Mutating a minibinder against a C-type lectin domain

The target was a C-type lectin domain-containing protein from placental mammals.

Target sequence: IFTVFVQLLVRRRELDSHVLHVPCLKGWIGFGSKCFYFSEDTRNWTFSQTFCTSLEAVLAQFETKDELNFLIRYKGPFDHWIGLHRESSHHVWQWTDNSKYNASFAITGDATCGYLNDLGVSSARSYTDRKWICSKQIMSPCP

Starting binder sequence: NEIEEFIRNIFRLIRDIREIEEFLRMLQKKRRARRALIRRMRRGRYDDDDRMMLEDIEDEIRRLEAKLQKMIREFQALVAFIIRKLREQQ

The predicted pose of the binder on its target:
């Protein structure tokens, strides 16, 4: 708990010094143009999506390798649900807003819901329990 | 300095212990879910969906057990490193 708190403070200060953006809400971690929330609890994928939506956010969406690497490092040793899903192993992956996943990063496994492990993005059935990550855009101040 | 490094290593140990404890609680929750599924299947007829769920839970438990062992090994290595550094400081 103490180490996580110190890391959050250091990360927030670094982001504030690099980016001219409105700070993320308390308890959220800024990286690039997004704020991220890392759950302490474990739930299935559907609950996790609903939780993020209730905070006007989504299960984590990312577009760059830098974002992925940050999430993998920051999450620690626990697997976390993210906002990738598909109808079956024969369908393409989509983000929760139904936009197509552009295949920037390989997703391992043959299941229907995406999560992060220590190696990258993998898949599991929606009813299994994991921690989760929410994301939302940082509102940039107008020039 | 050496005192600041020692304090940082102690905080790393505390963090690692808390993470291992939380991970063990998560693993125990999944073991309880496996037991509940097995009990339900024994009381009634089970089908391919039940078998698939059991296989998923067992695979996940095996992966989590392997990861817990890795976390414990890394914790033990940190302890050994700290002890070695203390001995080197006279």
């Amino acid at each position: 708990i103490f180490t996580v708190f110190v890391q959050l403070l250091v990360r927030r200060r670094e982001l504030d010094s690099h980016v001219l953006h409105v700070p993320c809400l308390k308890g959220w971690i800024g990286f690039g143009s997004k704020c991220f929330y890392f759950s302490e609890d474990t739930r299935n994928w559907t609950f996790s999506q609903t939780f993020c939506t209730s905070l006007e956010a989504v299960l984590a969406q990312f577009e760059t390798k830098d974002e992925l690497n940050f999430l993998i490092r920051y999450k620690g040793p626990f697997d976390h649900w993210i906002g990738l899903h598909r109808e079956s192993s024969h369908h393409v992956w989509q983000w929760t807003d139904n936009s197509k996943y552009n295949a920037s990063f390989a997703i391992t496994g043959d299941a229907t819901c995406g999560y992060l492990n220590d190696l990258g993005v993998s898949s599991a059935r929606s009813y299994t329990d994991r921690k989760w990550i929410c994301s939302k855009q940082i509102m940039s101040p107008c020039p | 300095n050496e005192i600041e490094e020692f304090i940082r290593n102690i905080f790393r140990l505390i963090r690692d212990i808390r993470e291992i404890e939380e991970f063990l609680r998560m693993l125990q929750k999944k073991r309880r879910a496996r037991r509940a599924l097995i009990r339900r299947m024994r009381r009634g007829r089970y089908d391919d969906d039940d078998r698939m769920m059991l296989e998923d839970i067992e695979d996940e438990i095996r992966r989590l057990e392997a990861k817990l062992q890795k976390m414990i090994r890394e914790f033990q290595a940190l302890v050994a490193f700290i002890i070695r550094k203390l001995r080197e400081q006279q």

Every structure and shift in binding described here came from computation rather than experiment.

The first design put alanine in place of the binder's Arg18, aspartate in place of Glu22, isoleucine in place of Met52 and lysine in place of Arg63. It was predicted to bind more weakly than the start. Glu22 had formed a salt bridge with target Lys131, and Met52 had rested against target Arg125, but the mutant could not be placed reliably enough to follow those contacts.

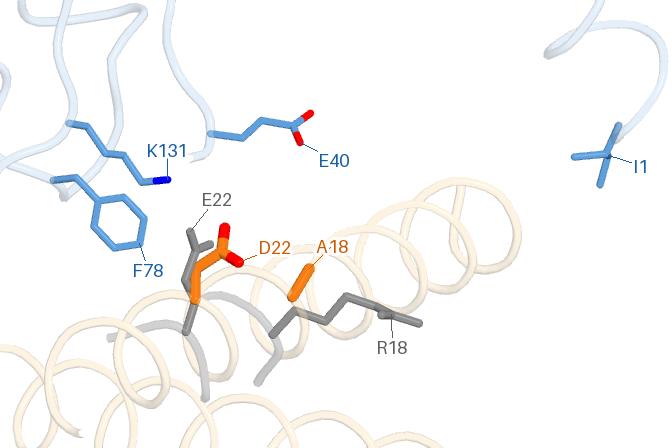
Aspartate for Glu22 and alanine for Arg18 with target Phe78 and Lys131, showing old side chains in gray, new ones in orange and target residues in blue. Each close-up shows one of several predicted models, with close polar atoms joined by dashes; only those that persist from model to model count as bonds in the text.

Lysine in place of Glu60 lowered predicted affinity sharply. The glutamate, on the second helix, had paired with target Arg130. No dependable pose emerged, but reversing the charge probably turned attraction into repulsion.

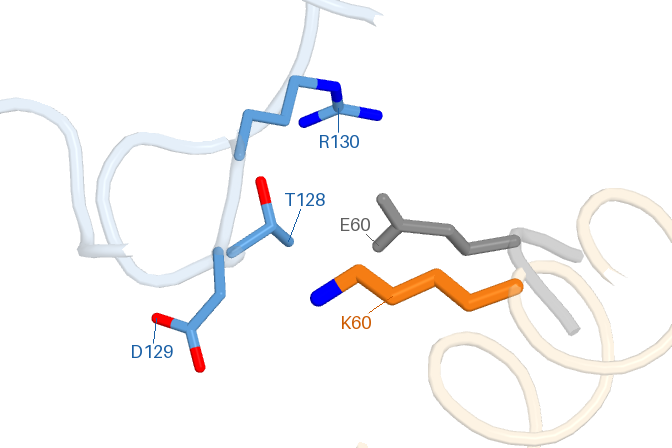
Lysine for Glu60, with target Thr128, Asp129 and Arg130.

With arginine in place of Lys29, predicted affinity was essentially unchanged. Both positive side chains only grazed target Thr42 from the first helix, and the start remained the running best.

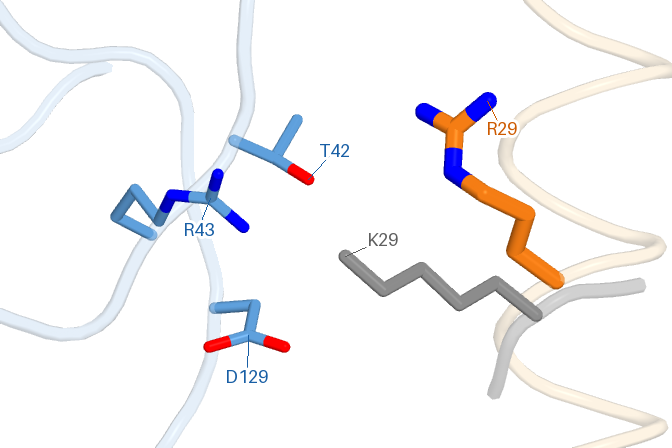
Arginine for Lys29, with target Thr42, Arg43 and Asp129.

Histidine in place of Glu22 was far inferior by the score. The glutamate had lain against target Phe78 while pairing with target Lys131. A mostly neutral ring may have suited that space poorly, though its placement was uncertain.

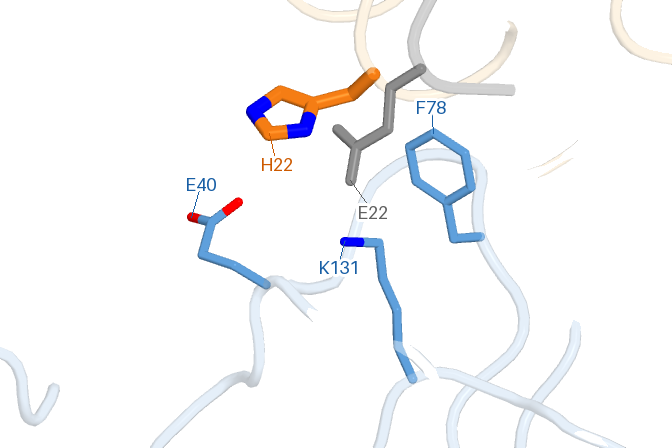
Histidine for Glu22, with target Phe78 and Lys131.

Next came aspartate in place of Glu22, tryptophan in place of Phe23, valine in place of Arg63 and leucine in place of Met71. Predicted binding was much weaker. Three mutations altered residues touching target Pro77 or Phe78, but none could be blamed individually.

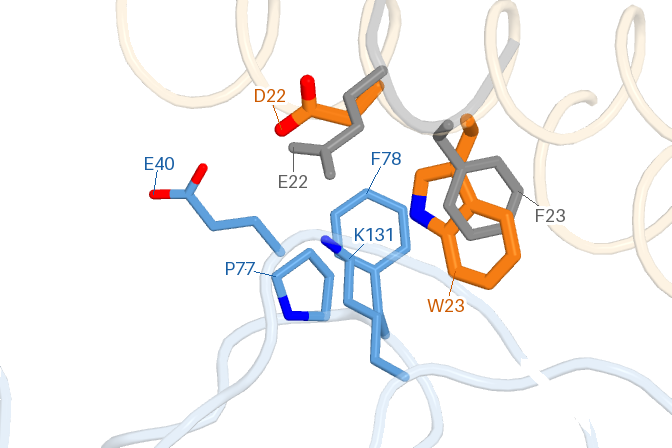
Aspartate for Glu22 and tryptophan for Phe23, with target Pro77 and Phe78.

Another design combined phenylalanine in place of Arg18, alanine in place of Glu22, tryptophan in place of Phe23 and glutamate in place of Arg63. Its predicted affinity was far lower. Tryptophan might have crowded target Phe78 here and in the previous design, but neither gave a trustworthy complex.

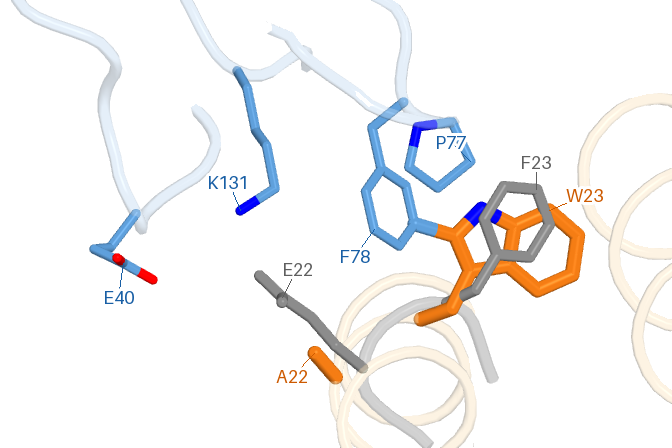
Alanine for Glu22 and tryptophan for Phe23, with target Phe78 and Lys131.

Aspartate in place of Arg63 left the score about level and was not kept. It removed a positive charge near target Arg130 without making a steady contact. Any relief may have been offset elsewhere, as binder Lys30 and Lys67 lost hydrogen bonds to the target backbone and Lys67 lost its salt bridge to target Asp118.

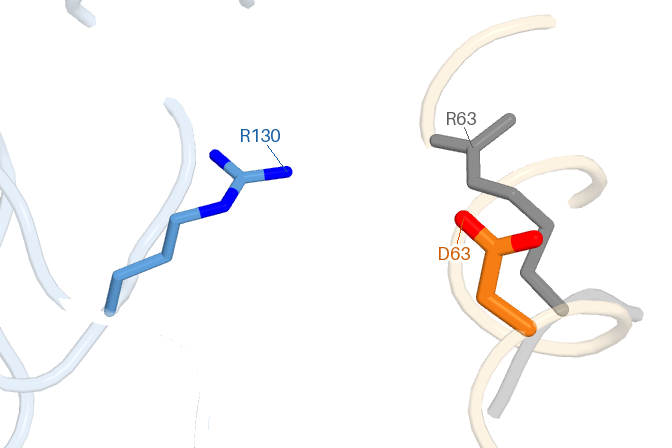
Aspartate for Arg63, with target Arg130.

A design with lysine in place of Arg18, histidine in place of Phe23, leucine in place of Lys30 and glycine in place of Asp56 was predicted to bind much more weakly. Asp56 had paired with target Arg125 and hydrogen-bonded to target Tyr127, while Lys30 had bonded to the backbone of target Asp129. Neither glycine nor leucine has a side chain capable of that.

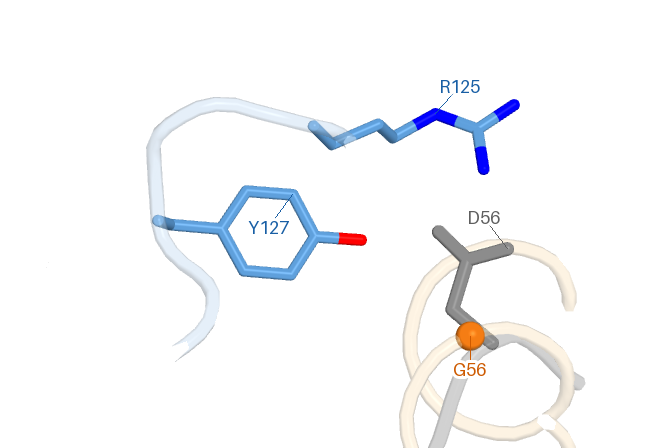
Glycine for Asp56, overlaid on the earlier pose with target Arg125 and Tyr127.

Leucine in place of Arg18, serine in place of Glu22, methionine in place of Phe23 and histidine in place of Arg63 together left predicted affinity much the same. Serine and methionine both still touched target Phe78, and binder Asp56 gained packing against target Tyr127. The bridge to target Lys131 was apparently dispensable in this combination, which was not carried forward.

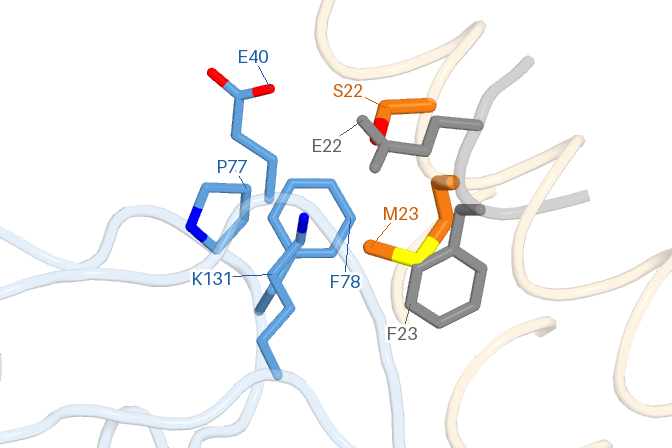
Serine for Glu22 and methionine for Phe23, with target Phe78 and Lys131.

With histidine in place of both Arg18 and Glu60, valine in place of Glu19 and alanine in place of Met53, the binder was far inferior by the score. Glu19 had leaned on target Pro77, and Met53 on target Tyr127. Losing the acid opposite target Arg130 plausibly contributed, though the binding geometry was unresolved.

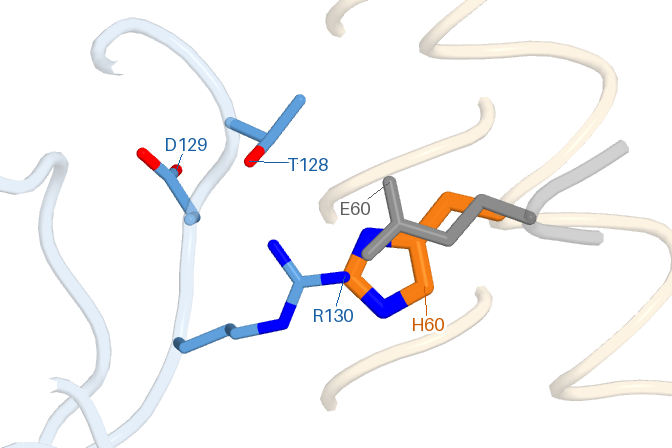
Histidine for Glu60, with target Thr128, Asp129 and Arg130.

Tyrosine in place of Phe23 made little difference to predicted affinity. The ring kept its contact with target Phe78 and added packing and a backbone hydrogen bond at target Pro77, but binder Lys67 lost its bridge to target Asp79. Phenylalanine stayed.

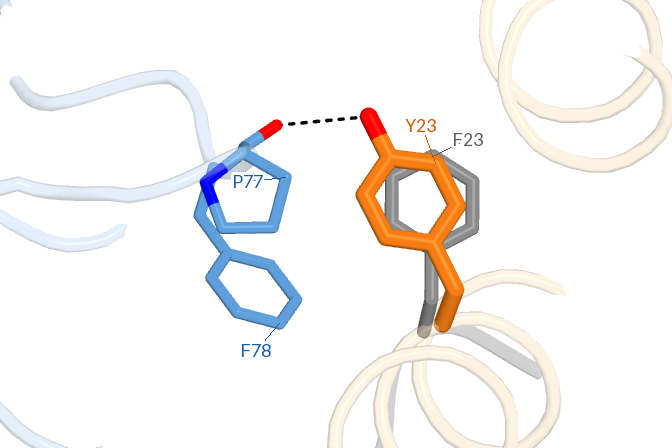
Tyrosine for Phe23, with target Pro77 and Phe78.

Then came leucine in place of Arg15, glutamate in place of Met53, proline in place of Glu60 and isoleucine in place of Met71. Predicted affinity fell steeply. No convincing complex emerged, but proline could not have paired with target Arg130 and may also have distorted the second helix.

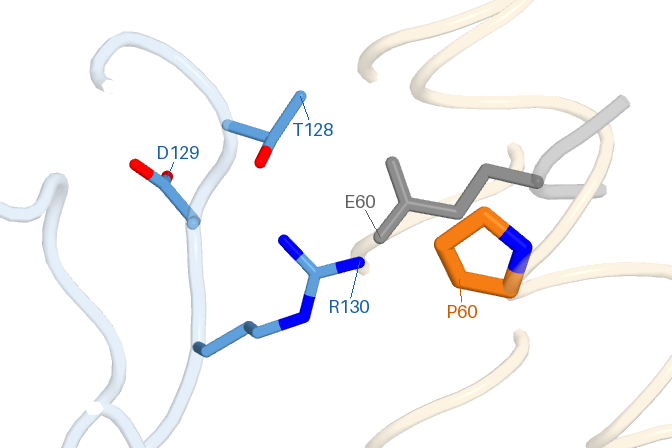
Proline for Glu60, with target Thr128, Asp129 and Arg130.

Aspartate in place of Glu60 roughly tied the running best by the score and was not adopted. The shorter acid preserved the bridge to target Arg130, suggesting that charge mattered more than length. Elsewhere, the binder gained contacts with target Tyr127 and lost some with target Pro77 and Asp79.

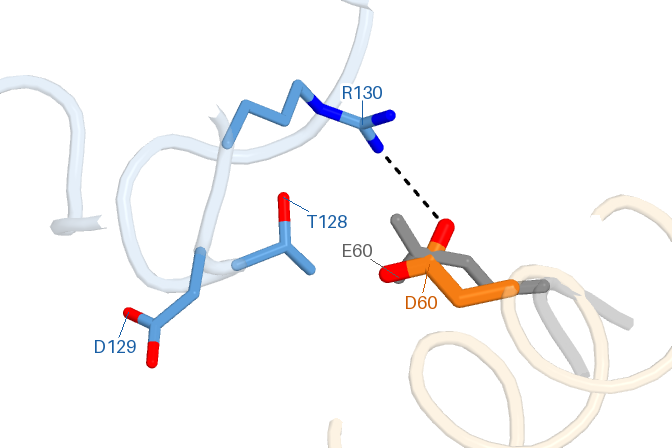
Aspartate for Glu60, with target Thr128, Asp129 and Arg130.

Aspartate in place of Glu22, arginine in place of Lys30, glycine in place of Asp56 and asparagine in place of Glu60 gave much weaker predicted binding. The acids facing target Arg125 and Arg130 were both gone, a likely cause that this combination could not isolate.

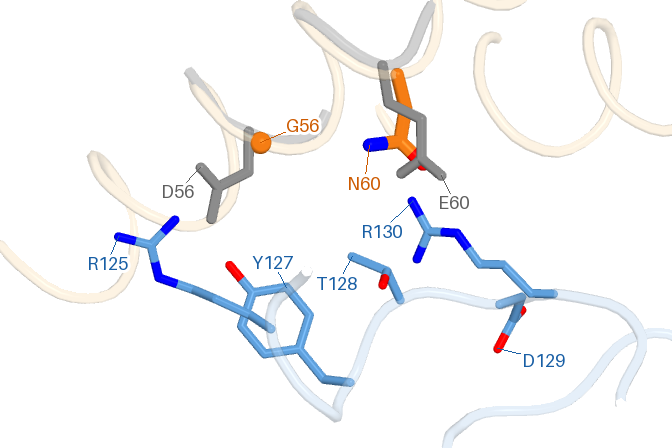
Asparagine for Glu60 and glycine for Asp56, overlaid on the earlier pose with target Arg125 and Arg130.

A design with valine in place of Phe11, leucine in place of Met26, glutamine in place of Met52 and glutamate in place of Met71 was predicted to bind far more tightly. It became the running best, carrying all four mutations forward. Gln52 still lay against target Arg125 and added a hydrogen bond, for which an amide is better suited than methionine. Leu26 maintained the packing against target Phe78, Glu71 only brushed target Pro77, and Val11 made no lasting contact. Binder Arg25 also gained a hydrogen bond to the backbone of target Glu40. The new bonds may have helped, but no single mutation could claim the gain.

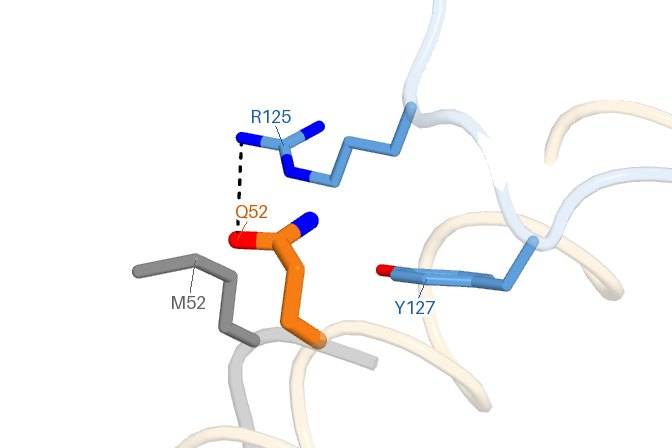
Glutamine for Met52, with target Arg125 and Tyr127.

On that background, isoleucine in place of Leu26, lysine in place of Met53 and glutamate in place of both Arg63 and Lys67 proved far inferior by the score. Lys67 had hydrogen-bonded to the backbone of target Pro77 and paired with target Asp79. Glutamate might have repelled that acid, although the new arrangement was uncertain.

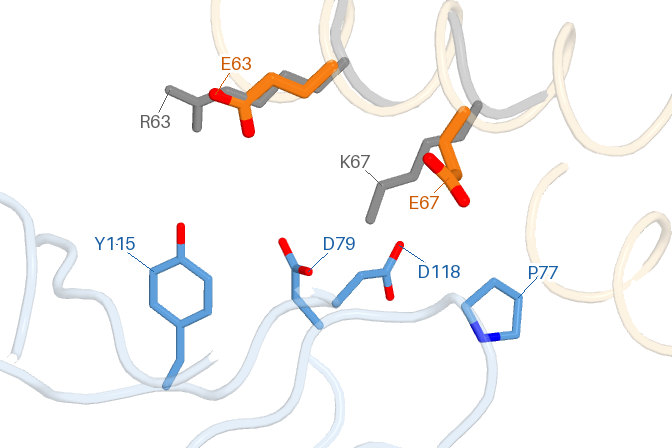
Glutamate for Lys67 and Arg63, overlaid on the earlier pose with target Pro77, Asp79 and Tyr115.

Methionine in place of Leu26, glutamate in place of Gln52, proline in place of Lys67 and glutamine in place of Glu71 lowered predicted affinity greatly. Proline removed the amine that had engaged target Pro77 and Asp79 and may have bent the helix, but there was no reliable structure to check.

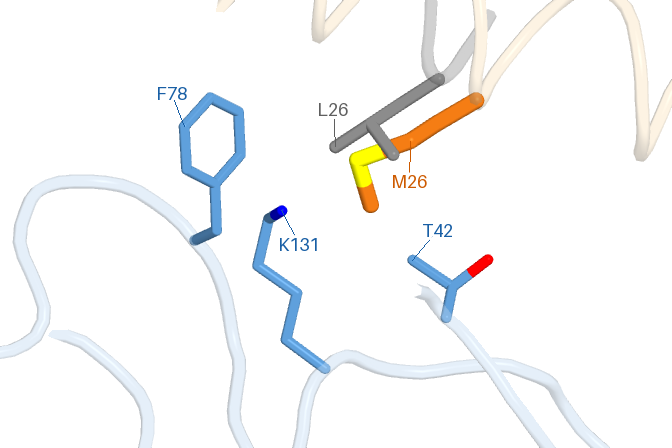
Methionine for Leu26, with target Thr42, Phe78 and Lys131.

With tyrosine in place of Asp56, the binder was predicted to bind far more weakly. The small acid had bridged to target Arg125 while nestling against target Tyr127 and Thr128. A bulky, neutral ring probably matched neither the charge nor the space.

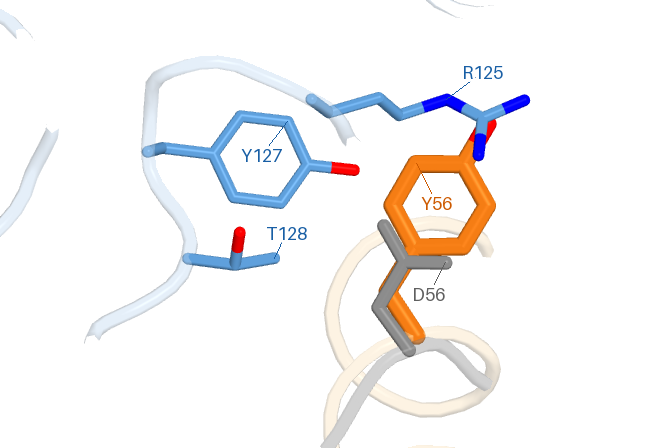
Tyrosine for Asp56, overlaid on the earlier pose with target Arg125, Tyr127 and Thr128.

Asparagine in place of Glu19 was superior by the score and became the running best. Both residues lay against target Pro77 and Phe78 from the first helix, so the contacts did not explain the gain. A shorter, uncharged side chain may have sat more comfortably on that nonpolar patch.

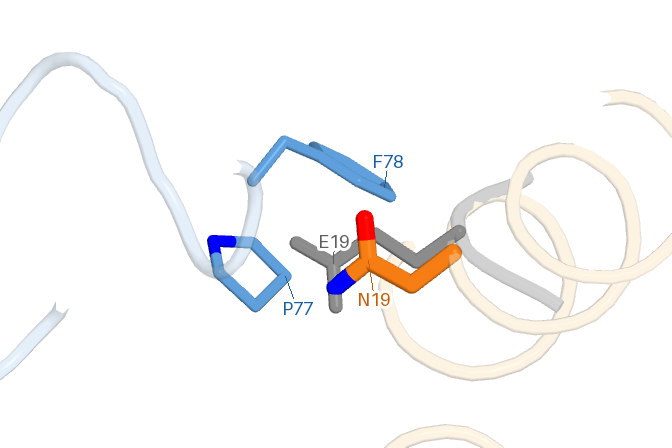
Asparagine for Glu19, with target Pro77 and Phe78.

That design was the best overall, with predicted affinity far higher than the start. It carried Val11, Asn19, Leu26, Gln52 and Glu71.

Final binder sequence: NEIEEFIRNIVRLIRDIRNIEEFLRLLQKKRRARRALIRRMRRGRYDDDDRQMLEDIEDEIRRLEAKLQKEIREFQALVAFIIRKLREQQ

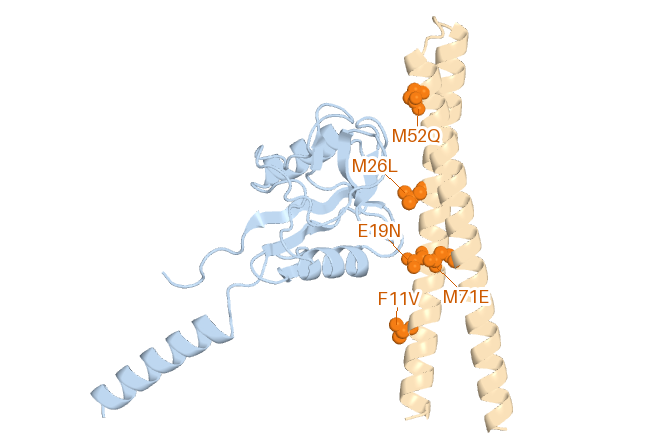
The final complex, with the target pale blue, the binder pale orange and side chains that differ from the start as orange spheres.

The predictions favored a first helix that covered target Pro77 and Phe78, using a neutral amide at binder position 19, phenylalanine or tyrosine at 23 and a nonpolar residue such as leucine at 26. Glutamate at 22 suited target Lys131, though serine was tolerated in one combination.

On the second helix, they favored aspartate at 56 facing target Arg125 and either acid at 60 facing target Arg130. The best design also had glutamine at 52 beside target Arg125, methionine at 53 against target Tyr127 and lysine at 67 opposite target Asp79, although those positions were never varied alone.

The predictions argued most clearly against lysine at binder position 60, tyrosine at 56 and histidine at 22. Proline or glycine in the second helix and tryptophan at 23 also looked worth avoiding, though only on the evidence of combined mutations.